The target is a Tat pathway signal sequence domain protein from Thiocapsa: MNHRNLMQALLLLSIGTFTGIGSAQEIKLELNKMEPQPETKACRAYLVFDNSAGPAIEALQLDLILFDQAGVIVRRLAVDTAPLRAAKTTVKLFDIPVLDCADIRRILINEVLECRDAEGPQTDCIERLTLSTRAETQLVK

The starting binder is an antibody Fv, with heavy and light variable domains: VH: QVQLVQSGAEVKKPGSSVKVSCKASGGTFSTFIIHWVRQAPGQGLEWIGRIIVINDVTNYNQKFKGRATITADKSTSTAYMELSSLRSEDTAVYYCARFPTPQNADGDYWGQGTLVTVSS VL: QIQLTQSPSSLSASVGDRVTITCSASSSLIDIYWYQQKPGKAPKAWIYYTKYLESGVPSRFSGSGSGTDYTLTISSLQPEDFATYYCQQNFGTAPTFGGGTKVEIK

Co-folded model of the target and the binder:
């Protein structure tokens, strides 16, 4: 009833017609800015999500692993980035606690811990993400 | 300055339901993730579930799935936890809490607790 | 799914003693949190991100550790430190708490 049924359904839908079930619907994710927060000693990350190609996302939790300039893991954050409306670019902010922005060389999206749209849980959201950065900090998956 | 204020103590009979409220002040309630945690007498802390208020997404500890219902009312800045089919082992202090998250990094806030006693 | 095991479950110590409480995780963590709870009160945030003291926490408290092994240390126990201490991991959806360590003053 589980994995085999889903794969069978996708196969049947892709034979005669194009459907959204069998295709990755791209979510463009840009790390736009890393901004020091002097009062809290946090680093604020600005994430720009372009969800123009796919459905609204009701839950999207990212497992982020942060590396310092020496390549050593210094933080791991679970960041809830939904809702993302369909056909819209949305800015989401999150704070990285007690860490200077300049000390963060790279952010890895290690996993998508939860991804849900109106059809329920989705398992391909890591593949839907196309990453870019305007900051010196790298963003990778 | 976020404050979480819970409803008062309740005495319930086995088989009944209880609904505990958690009113938030300060901050922007619609951005909160509210957790519910309970503590039986002499015992540790047990997570019940959470609600992401902005879009009412809930997650539950499997132990309570089917009996616990967590909701939020943005117009009153109030979260609720309802537990049905009560048993004596559900006697506990029930807390609402807002843990620090990357989206809500301004602190850790707990309600004062609500004692629910289930006795015949 | 990360289990936290605290040790000891309880201890008795004299004012002035050095007290160490351990928290062991079933898999590697980056950060851990400590809470203090006094009878009849909600838990209170005490140490965050393994080693940083919350505002108002006396400097006799410290936290350390990495990977699977973490500690809370009280360098010179005071009467007001009588409480139960919990470790917590707060990654993802479901926080996990240790079983608690009750510190009693002799």
């Amino acid at each position: 009833m589980n994995h085999r049924n889903l794969m069978q359904a996708l196969l049947l839908l892709s034979i005669g017609t194009f459907t959204g079930i069998g295709s990755a619907q791209e979510i463009k994710l840009e790390l736009n800015k890393m901004e020091p927060q002097p009062e809290t000693k946090a680093c604020r990350a600005y994430l720009v999500f372009d969800n123009s190609a796919g459905p609204a996302i009701e839950a999207l939790q990212l497992d982020l692993i942060l590396f310092d300039q020496a390549g050593v893991i210094v933080r791991r954050l679970a960041v809830d980035t939904a809702p993302l409306r369909a056909a819209k670019t949305t800015v989401k902010l999150f704070d990285i606690p007690v860490l200077d922005c300049a000390d963060i060389r790279r952010i890895l999206i290690n996993e998508v811990l939860e991804c849900r749209d109106a059809e329920g849980p989705q398992t391909d959201c890591i593949e839907r993400l196309t990453l870019s950065t305007r900051a010196e900090t790298q963003l990778v998956k | 300055q976020v404050q979480l204020v819970q409803s008062g103590a309740e005495v319930k009979k086995p088989g009944s339901s209880v609904k505990v409220s958690c009113k938030a002040s300060g901050g922007t309630f619609s951005t909160f993730i509210i957790h519910w945690v309970r503590q039986a007498p002499g015992q540790g802390l047990e997570w019940i579930g959470r609600i992401i208020v902005i879009n009412d997404v809930t997650n539950y500890n499997q132990k309570f799935k089917g009996r616990a219902t967590i909701t939020a009312d943005k117009s009153t800045s109030t979260a609720y936890m309802e537990l049905s089919s009560l048993r004596s082992e559900d006697t506990a202090v029930y807390y609402c809490a807002r843990f620090p998250t990357p989206q809500n990094a301004d602190g850790d806030y707990w309600g004062q607790g609500t004692l629910v006693t289930v006795s015949s | 799914q990360i289990q936290l095991t605290q040790s000891p479950s309880s201890l008795s110590a004299s004012v002035g003693d050095r007290v160490t409480i351990t928290c062991s995780a079933s898999s590697s963590l980056i950060d851990i949190y400590w809470y203090q709870q006094k009878p009849g009160k909600a838990p209170k945030a005490w140490i965050y991100y393994t080693k940083y003291l919350e505002s108002g926490v006396p400097s006799r408290f410290s936290g350390s550790g990495s990977g699977t092994d973490y500690t809370l240390t009280i360098s010179s126990l005071q009467p007001e430190d009588f409480a139960t201490y919990y470790c917590q991991q707060n990654f993802g959806t479901a926080p996990t708490f240790g079983g608690g360590t009750k510190v009693e003053i002799k």

The site consists mostly of β-strands and mixes charged residues, such as target D80 and R76, with hydrophobic ones, such as target L77, V79 and F94. Numbering runs sequentially along each chain and follows no antibody scheme. All structures and outcomes here are computed predictions, and none has been measured.

In the starting complex, heavy R50 forms a salt bridge with target D80, and heavy Q103 hydrogen-bonds to that residue's backbone. Heavy P102 rests on target L77, V79 and F94 and makes a main-chain hydrogen bond with target D95. Light F91 lies against target D63, R76, L77, A78 and L113, while light Y48, Y49 and Y52 cover target P97 and V98. Each mutant is built from, and compared with, the current lead, the best design so far.

## Mutant 1: heavy V53P

One would expect the heavy V53P mutant to bind about as tightly as the starting design. Neither valine nor proline at this CDR-H2 position keeps up any contact with the target. Nearby, heavy V57 settles against target A59, with no evident benefit. The change is not kept.

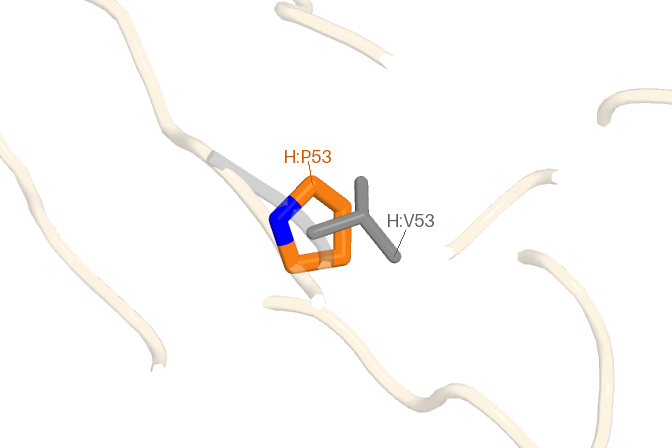
Heavy V53P, with the old side chain in gray and the new in orange; target residues, blue in the close-ups, are too distant to appear here. In every panel, a dashed line is a polar contact in that particular model; the description keeps to bonds found in a majority of the models.

## Mutant 2: heavy N59W, light F91Y

The predicted outcome of heavy N59W with light F91Y is a large loss of binding. In CDR-H2, heavy N59 only grazes target E114, whereas tryptophan leans on it. In CDR-L3, light Y91 gains hydrogen bonds to target D63 and R76 but gives up the phenylalanine's contact with target L77 and A78. Trading nonpolar contact for hydrogen bonds may be costly here, though the bulky tryptophan could also be responsible. Both changes are dropped.

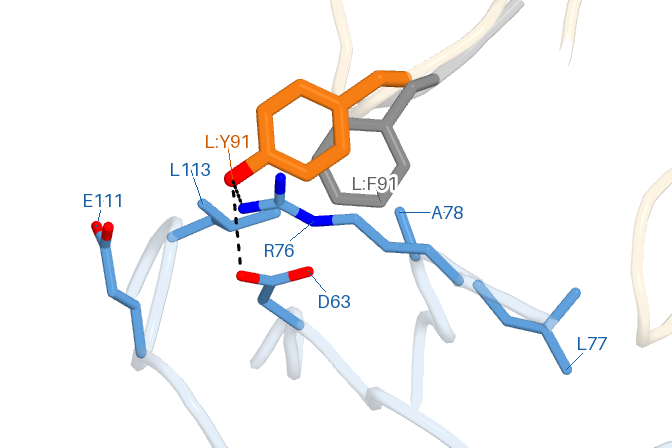
Light F91Y among target D63, R76, L77, A78 and L113.

## Mutant 3: heavy Q103L, heavy A105P

Swap in heavy Q103L and A105P, and the Fv ends up a far weaker binder in the prediction. In the current lead, heavy Q103 holds the backbone of target D80, and heavy A105 just reaches target D95. The mutant cannot be placed reliably on the target, so its contacts are unknown. Leucine lacks glutamine's amide and proline restricts the backbone, so either might unsettle CDR-H3. Neither is kept.

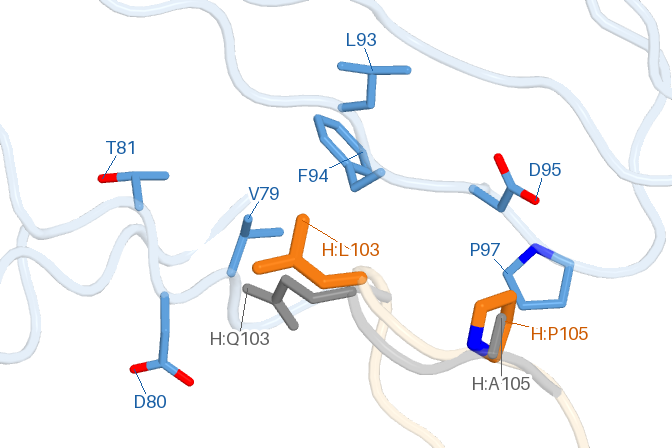
Heavy Q103L and A105P, with target V79, D80, F94 and D95.

## Mutant 4: light I30E, light F91Y

One would expect light I30E with F91Y to bind more weakly than the current lead. In CDR-L1, light I30 touches target R75 and R76. Glutamate retains only the latter and forms no salt bridge, despite its complementary charge. Light Y91 again hydrogen-bonds to target D63 and R76, this time keeping target L77 and A78.

Losing those nonpolar contacts therefore cannot explain both tyrosine mutants. The cost of stripping water from a hydroxyl might, but F91Y is never tested alone. The starting design remains the lead.

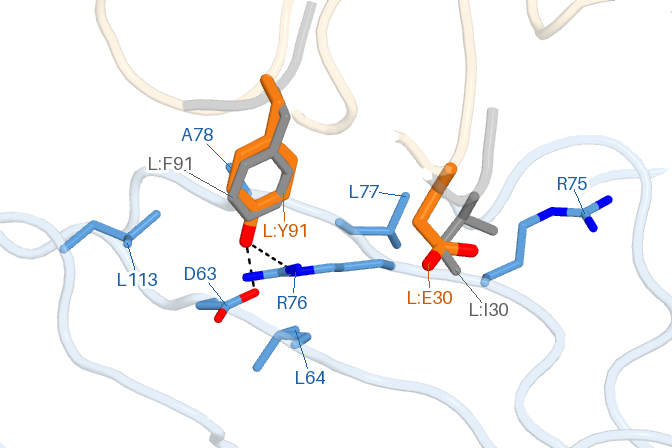
Light F91Y and I30E beside target D63, R75, R76, L77 and A78.

## Mutant 5: light Y52R, light G92A

The computed outcome of light Y52R with G92A is a large loss of binding. Beforehand, light Y52 in CDR-L2 covers target V98, and light G92 in CDR-L3 skims target Q61 and A78. No dependable pose emerges for the mutant. Arginine may be repelled by nearby target R75, or the loop may need glycine's flexibility. Both changes are discarded.

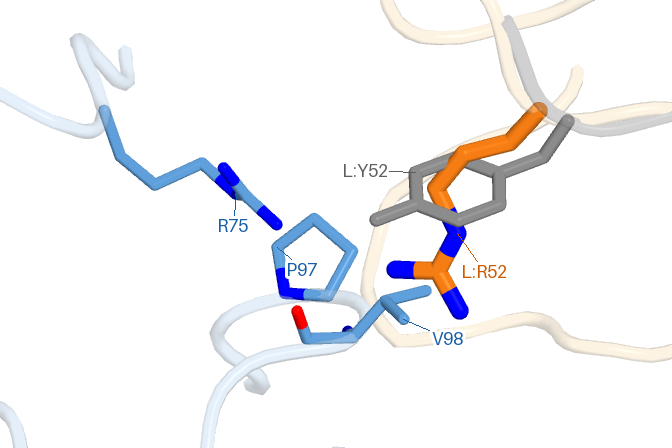
Light Y52R laid onto the earlier design's pose, near target R75, P97 and V98.

## Mutant 6: heavy I52R, heavy V57Y

Swap in heavy I52R and V57Y, and the Fv ends up a stronger predicted binder. Both original CDR-H2 side chains hardly reach the target. Heavy R52 now forms a salt bridge with target D80, hydrogen-bonds to the backbone of target E58 and touches target A82. Heavy Y57 lies across target A59, E114 and R116, hydrogen-bonding to the glutamate and arginine. Elsewhere, heavy N55 gains contact with target P83, and light I30 leaves target R75.

Longer side chains seem to close a gap, although their separate contributions are unknown. This mutant becomes the current lead.

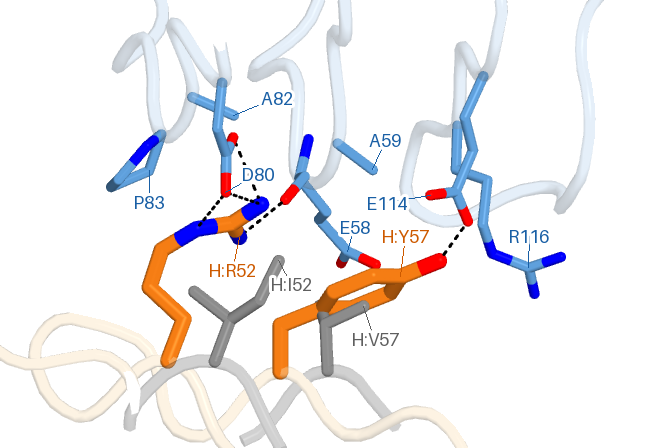
Heavy V57Y and I52R with target E58, A59, D80, A82, E114 and R116.

## Mutant 7: heavy I33S

One would expect heavy I33S to bind more tightly than the current lead. The CDR-H1 isoleucine brushes target D80, while serine makes no lasting contact. Heavy R52 exchanges its salt bridge and its bond to target E58 for close contact with target D80 and a hydrogen bond to the backbone of target A82. Heavy Q103 gains a hydrogen bond to target D80. The benefit is probably indirect, with a small polar residue leaving more room around the aspartate. The change is carried forward.

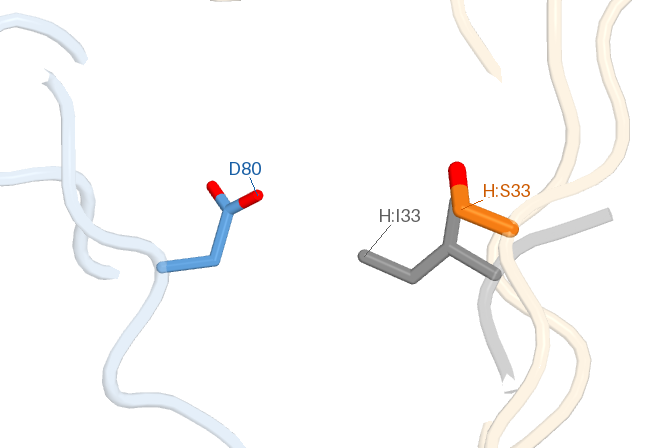
Heavy I33S near target D80.

## Mutant 8: light L29D

The predicted outcome of light L29D is a gain in binding. The CDR-L1 leucine has no stable partner on the target, and aspartate only just reaches target R76. Opposite charges attract without a direct salt bridge, which may account for the gain. Meanwhile, heavy R52 returns to its earlier arrangement, including the salt bridge with target D80, and heavy Q103 loses its added hydrogen bond. Light D29 joins the lead.

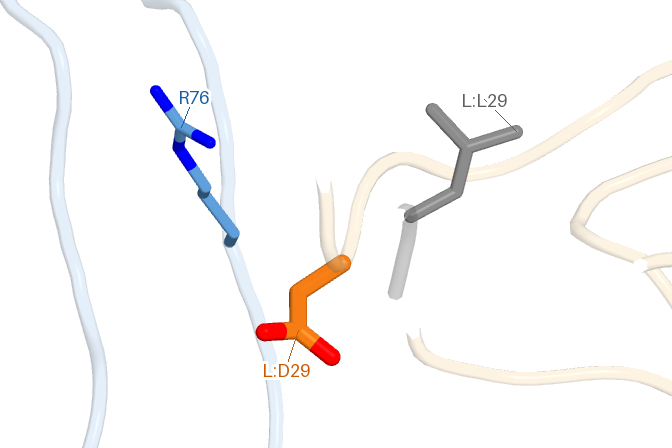
Light L29D near target R76.

## Mutant 9: heavy P100I, light D31N

Swap in heavy P100I and light D31N, and the modelled binding ends up stronger. Heavy position 100 in CDR-H3 makes no persistent contact with either side chain. Light D31 grazes target R75 and R76, and asparagine grazes only the latter.

Other residues shift more. Light Y49 gains contact with target R75 and a hydrogen bond to the backbone of target R76, and heavy A105 closes on target D95. Heavy N59 loses a hydrogen bond to target E114, and heavy P102 leaves target L77. The loops may sit more favorably, but the changed residues' own contacts do not explain the result. Both changes are kept.

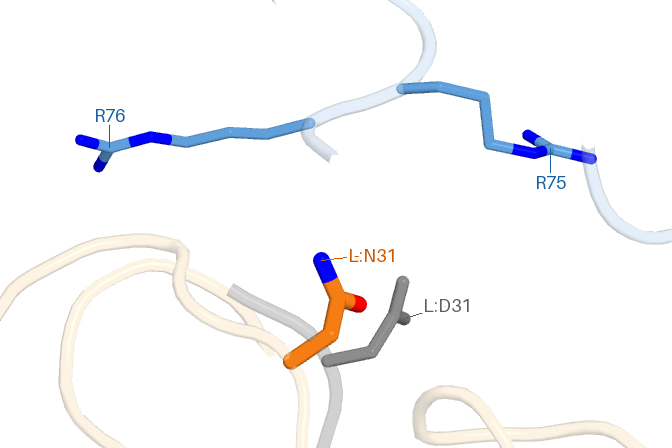
Light D31N beside target R75 and R76.

## Mutant 10: heavy Y57F

One would expect heavy Y57F to bind about as tightly as the current lead. Removing the hydroxyl ends the hydrogen bond and contact with target E114, but the ring still lies on target E58, A59 and R116. The backbone of light F91 also gains a hydrogen bond to target Q61. This suggests that the ring matters more than its hydroxyl. The lead keeps tyrosine.

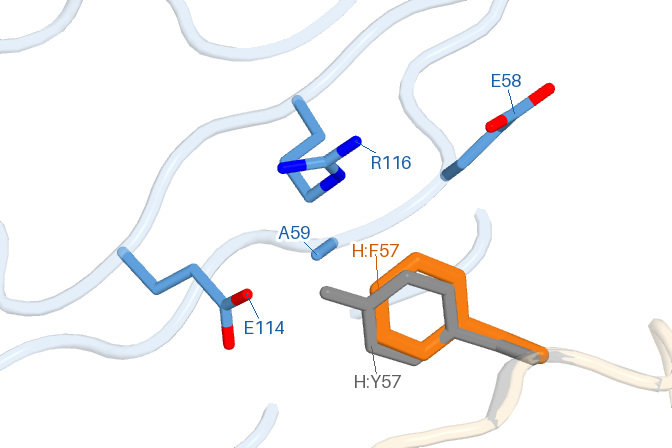
Heavy Y57F with target E58, A59, E114 and R116.

## Mutant 11: heavy Y57R

The computed outcome of heavy Y57R is a loss of binding. Arginine forms a salt bridge with target E114, but it sits close to the like charge of target R116 and lacks the ring's contact with target A59. Heavy R50 also loses its salt bridge with target D80, and heavy R52 lets go of target E58 and A82. New contacts from heavy P102 and Q103 apparently do not compensate. A neutral ring seems better suited to this patch of mixed charge, and tyrosine stays.

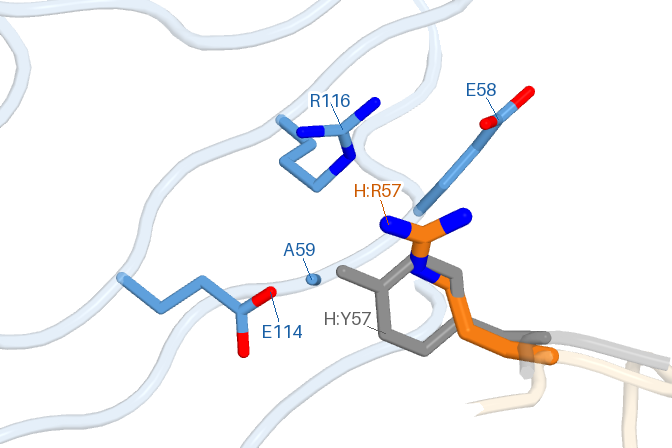
Heavy Y57R with target E58, A59, E114 and R116.

## Mutant 12: heavy Y57K, heavy Q103H

Swap in heavy Y57K and Q103H, and the Fv is predicted to end up a much weaker binder. Its pose is too uncertain for contacts to be read. Lysine replaces the ring with a positive charge, as arginine does, and histidine may be unable to reproduce glutamine's bond to the backbone of target D80. Either could contribute, and neither is retained.

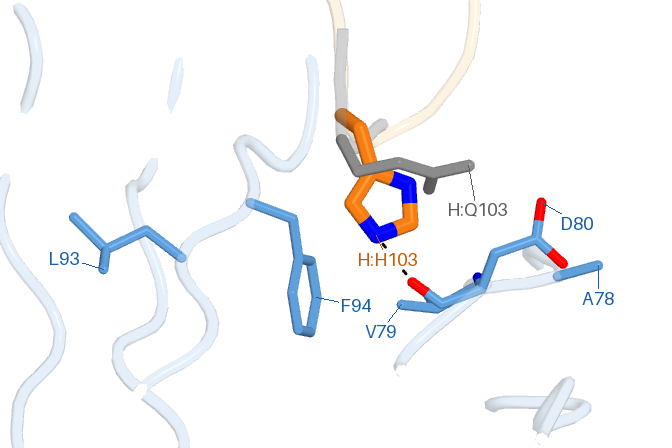
Heavy Q103H with target A78, V79, D80, L93 and F94.

## Mutant 13: heavy P102Y, light Y52F

One would expect heavy P102Y with light Y52F to bind more weakly than the current lead. Heavy Y102 keeps target F94 and the main-chain bond to target D95, and reaches target L77 and P97, but leaves target V79. Light F52 covers target P97 and V98 without tyrosine's hydrogen bond to target R75. Light Y49 loses its bond to the backbone of target R76, while heavy Q103 gains contact with target F94. The compact, rigid proline may fit better, though the changes are not separated here. The lead is unchanged.

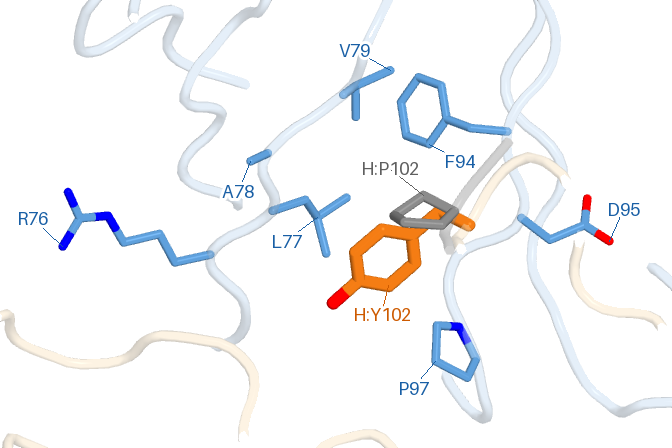
Heavy P102Y among target L77, V79, F94, D95 and P97.

## Mutant 14: light Y52I

The predicted outcome of light Y52I is no real change in binding. Like phenylalanine, isoleucine rests on target P97 and V98 and cannot hydrogen-bond to target R75. Light Y49 loses its hold on target R75 and R76, but light N31 takes over the bond to the latter's backbone. Nonpolar contact thus seems sufficient at light position 52, which points tentatively to heavy P102Y as the previous mutant's problem. The lead retains light Y52.

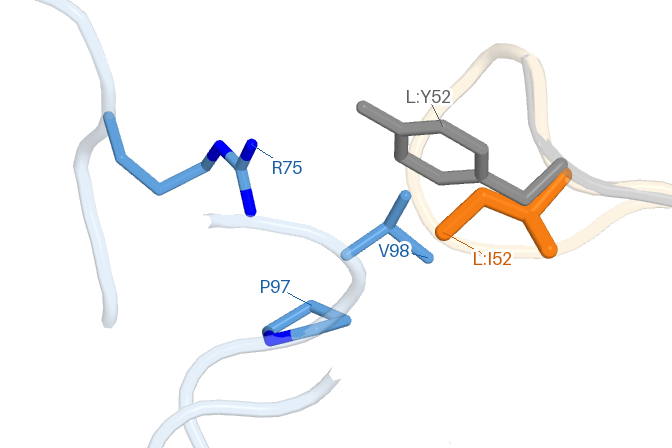
Light Y52I beside target R75, P97 and V98.

## Mutant 15: heavy Q103T, heavy A105L

Swap in heavy Q103T and A105L, and the Fv is expected to bind much like the current lead. The shorter threonine loses the hydrogen bond to the backbone of target D80 and only skims the surface. Leucine keeps alanine's contact with target D95 and extends to target L93. Either the added contact offsets the loss, or the glutamine's bond contributes little. Neither change is adopted.

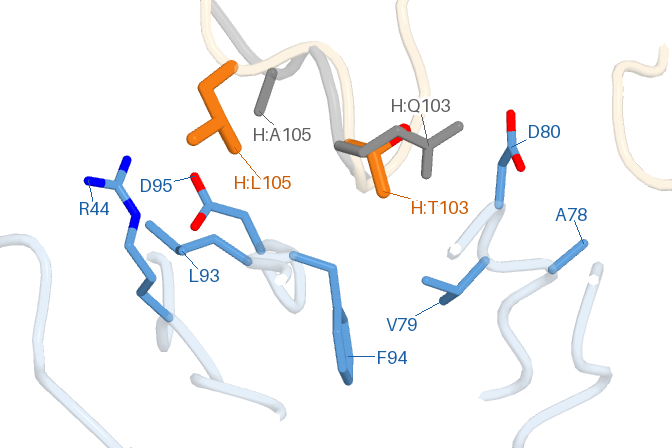
Heavy Q103T and A105L with target V79, D80, L93, F94 and D95.

## Mutant 16: heavy R52Y, light N31Q

One would expect heavy R52Y with light N31Q to bind more weakly than the current lead. Heavy Y52 touches and hydrogen-bonds to target D80, but lacks arginine's salt bridge and its contacts with target E58 and A82. Heavy R50 loses its salt bridge too. Light Q31, like asparagine, only brushes target R76, while light Y49 loses its contacts with target R75 and R76.

Heavy N59 and Q103 gain hydrogen bonds, evidently too little to compensate. Lost charge pairing at target D80 is a plausible cause, though the light change may share the blame. Both are dropped.

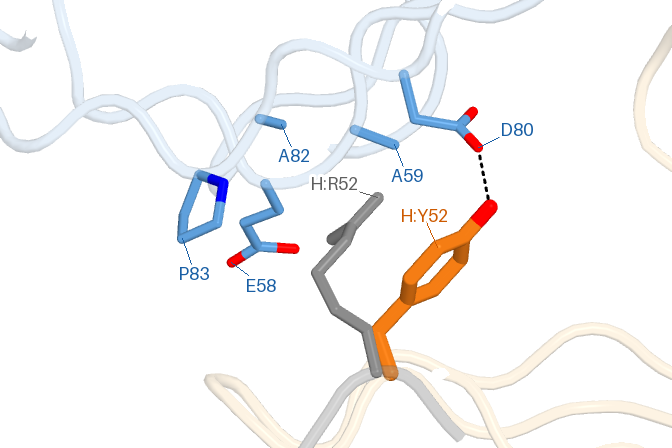
Heavy R52Y with target E58, A59, D80, A82 and P83.

## The final design

The best design overall is mutant 9, which is predicted to bind far more tightly than the start. It carries heavy I33S, I52R, V57Y and P100I, with light L29D and D31N.

Its sequence is: VH: QVQLVQSGAEVKKPGSSVKVSCKASGGTFSTFSIHWVRQAPGQGLEWIGRIRVINDYTNYNQKFKGRATITADKSTSTAYMELSSLRSEDTAVYYCARFITPQNADGDYWGQGTLVTVSS VL: QIQLTQSPSSLSASVGDRVTITCSASSSDINIYWYQQKPGKAPKAWIYYTKYLESGVPSRFSGSGSGTDYTLTISSLQPEDFATYYCQQNFGTAPTFGGGTKVEIK

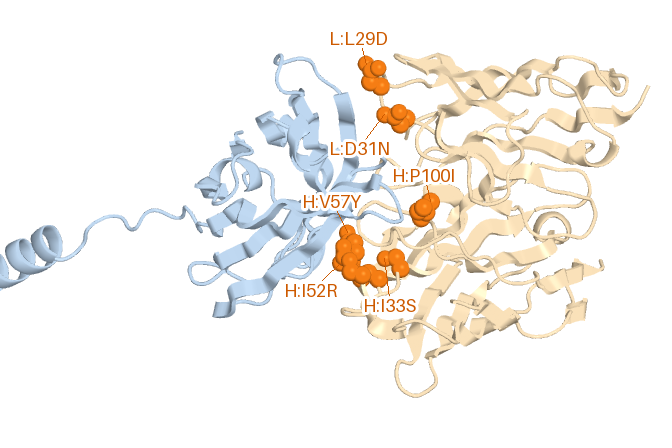
The whole final complex, with the target in pale blue, the binder in pale orange and the side chains that differ from the start as orange spheres.

## What this target wants

The predictions favor positive charge at target D80, supplied by heavy R50 and R52, with a small polar neighbor at heavy position 33. At heavy position 57 they favor a neutral aromatic ring, tyrosine or phenylalanine, over target E58, A59 and R116. In CDR-H3, they support keeping heavy P102 against target V79 and F94, with its main-chain bond to target D95. Heavy positions 103 and 105 accept either glutamine with alanine or threonine with leucine.

On the light chain, the favored design keeps F91 over target L77, A78 and L113, and Y49 along target R75 to L77. An aspartate at light position 29 suits nearby target R76, and either tyrosine or isoleucine at light position 52 covers target V98. Heavy I100 and light N31 are favored as a pair, perhaps through loop shape.

The clearest thing to avoid is positive charge at heavy position 57. Tyrosine at light 91, heavy 52 or heavy 102 also accompanies weaker predicted binding, though always alongside another change. The same caution applies to the pairs that leave no reliable pose, such as heavy Q103L with A105P and light Y52R with G92A. An added hydrogen bond or salt bridge does not by itself ensure better predicted binding, so each should be weighed against the neighboring charges and the contacts it displaces.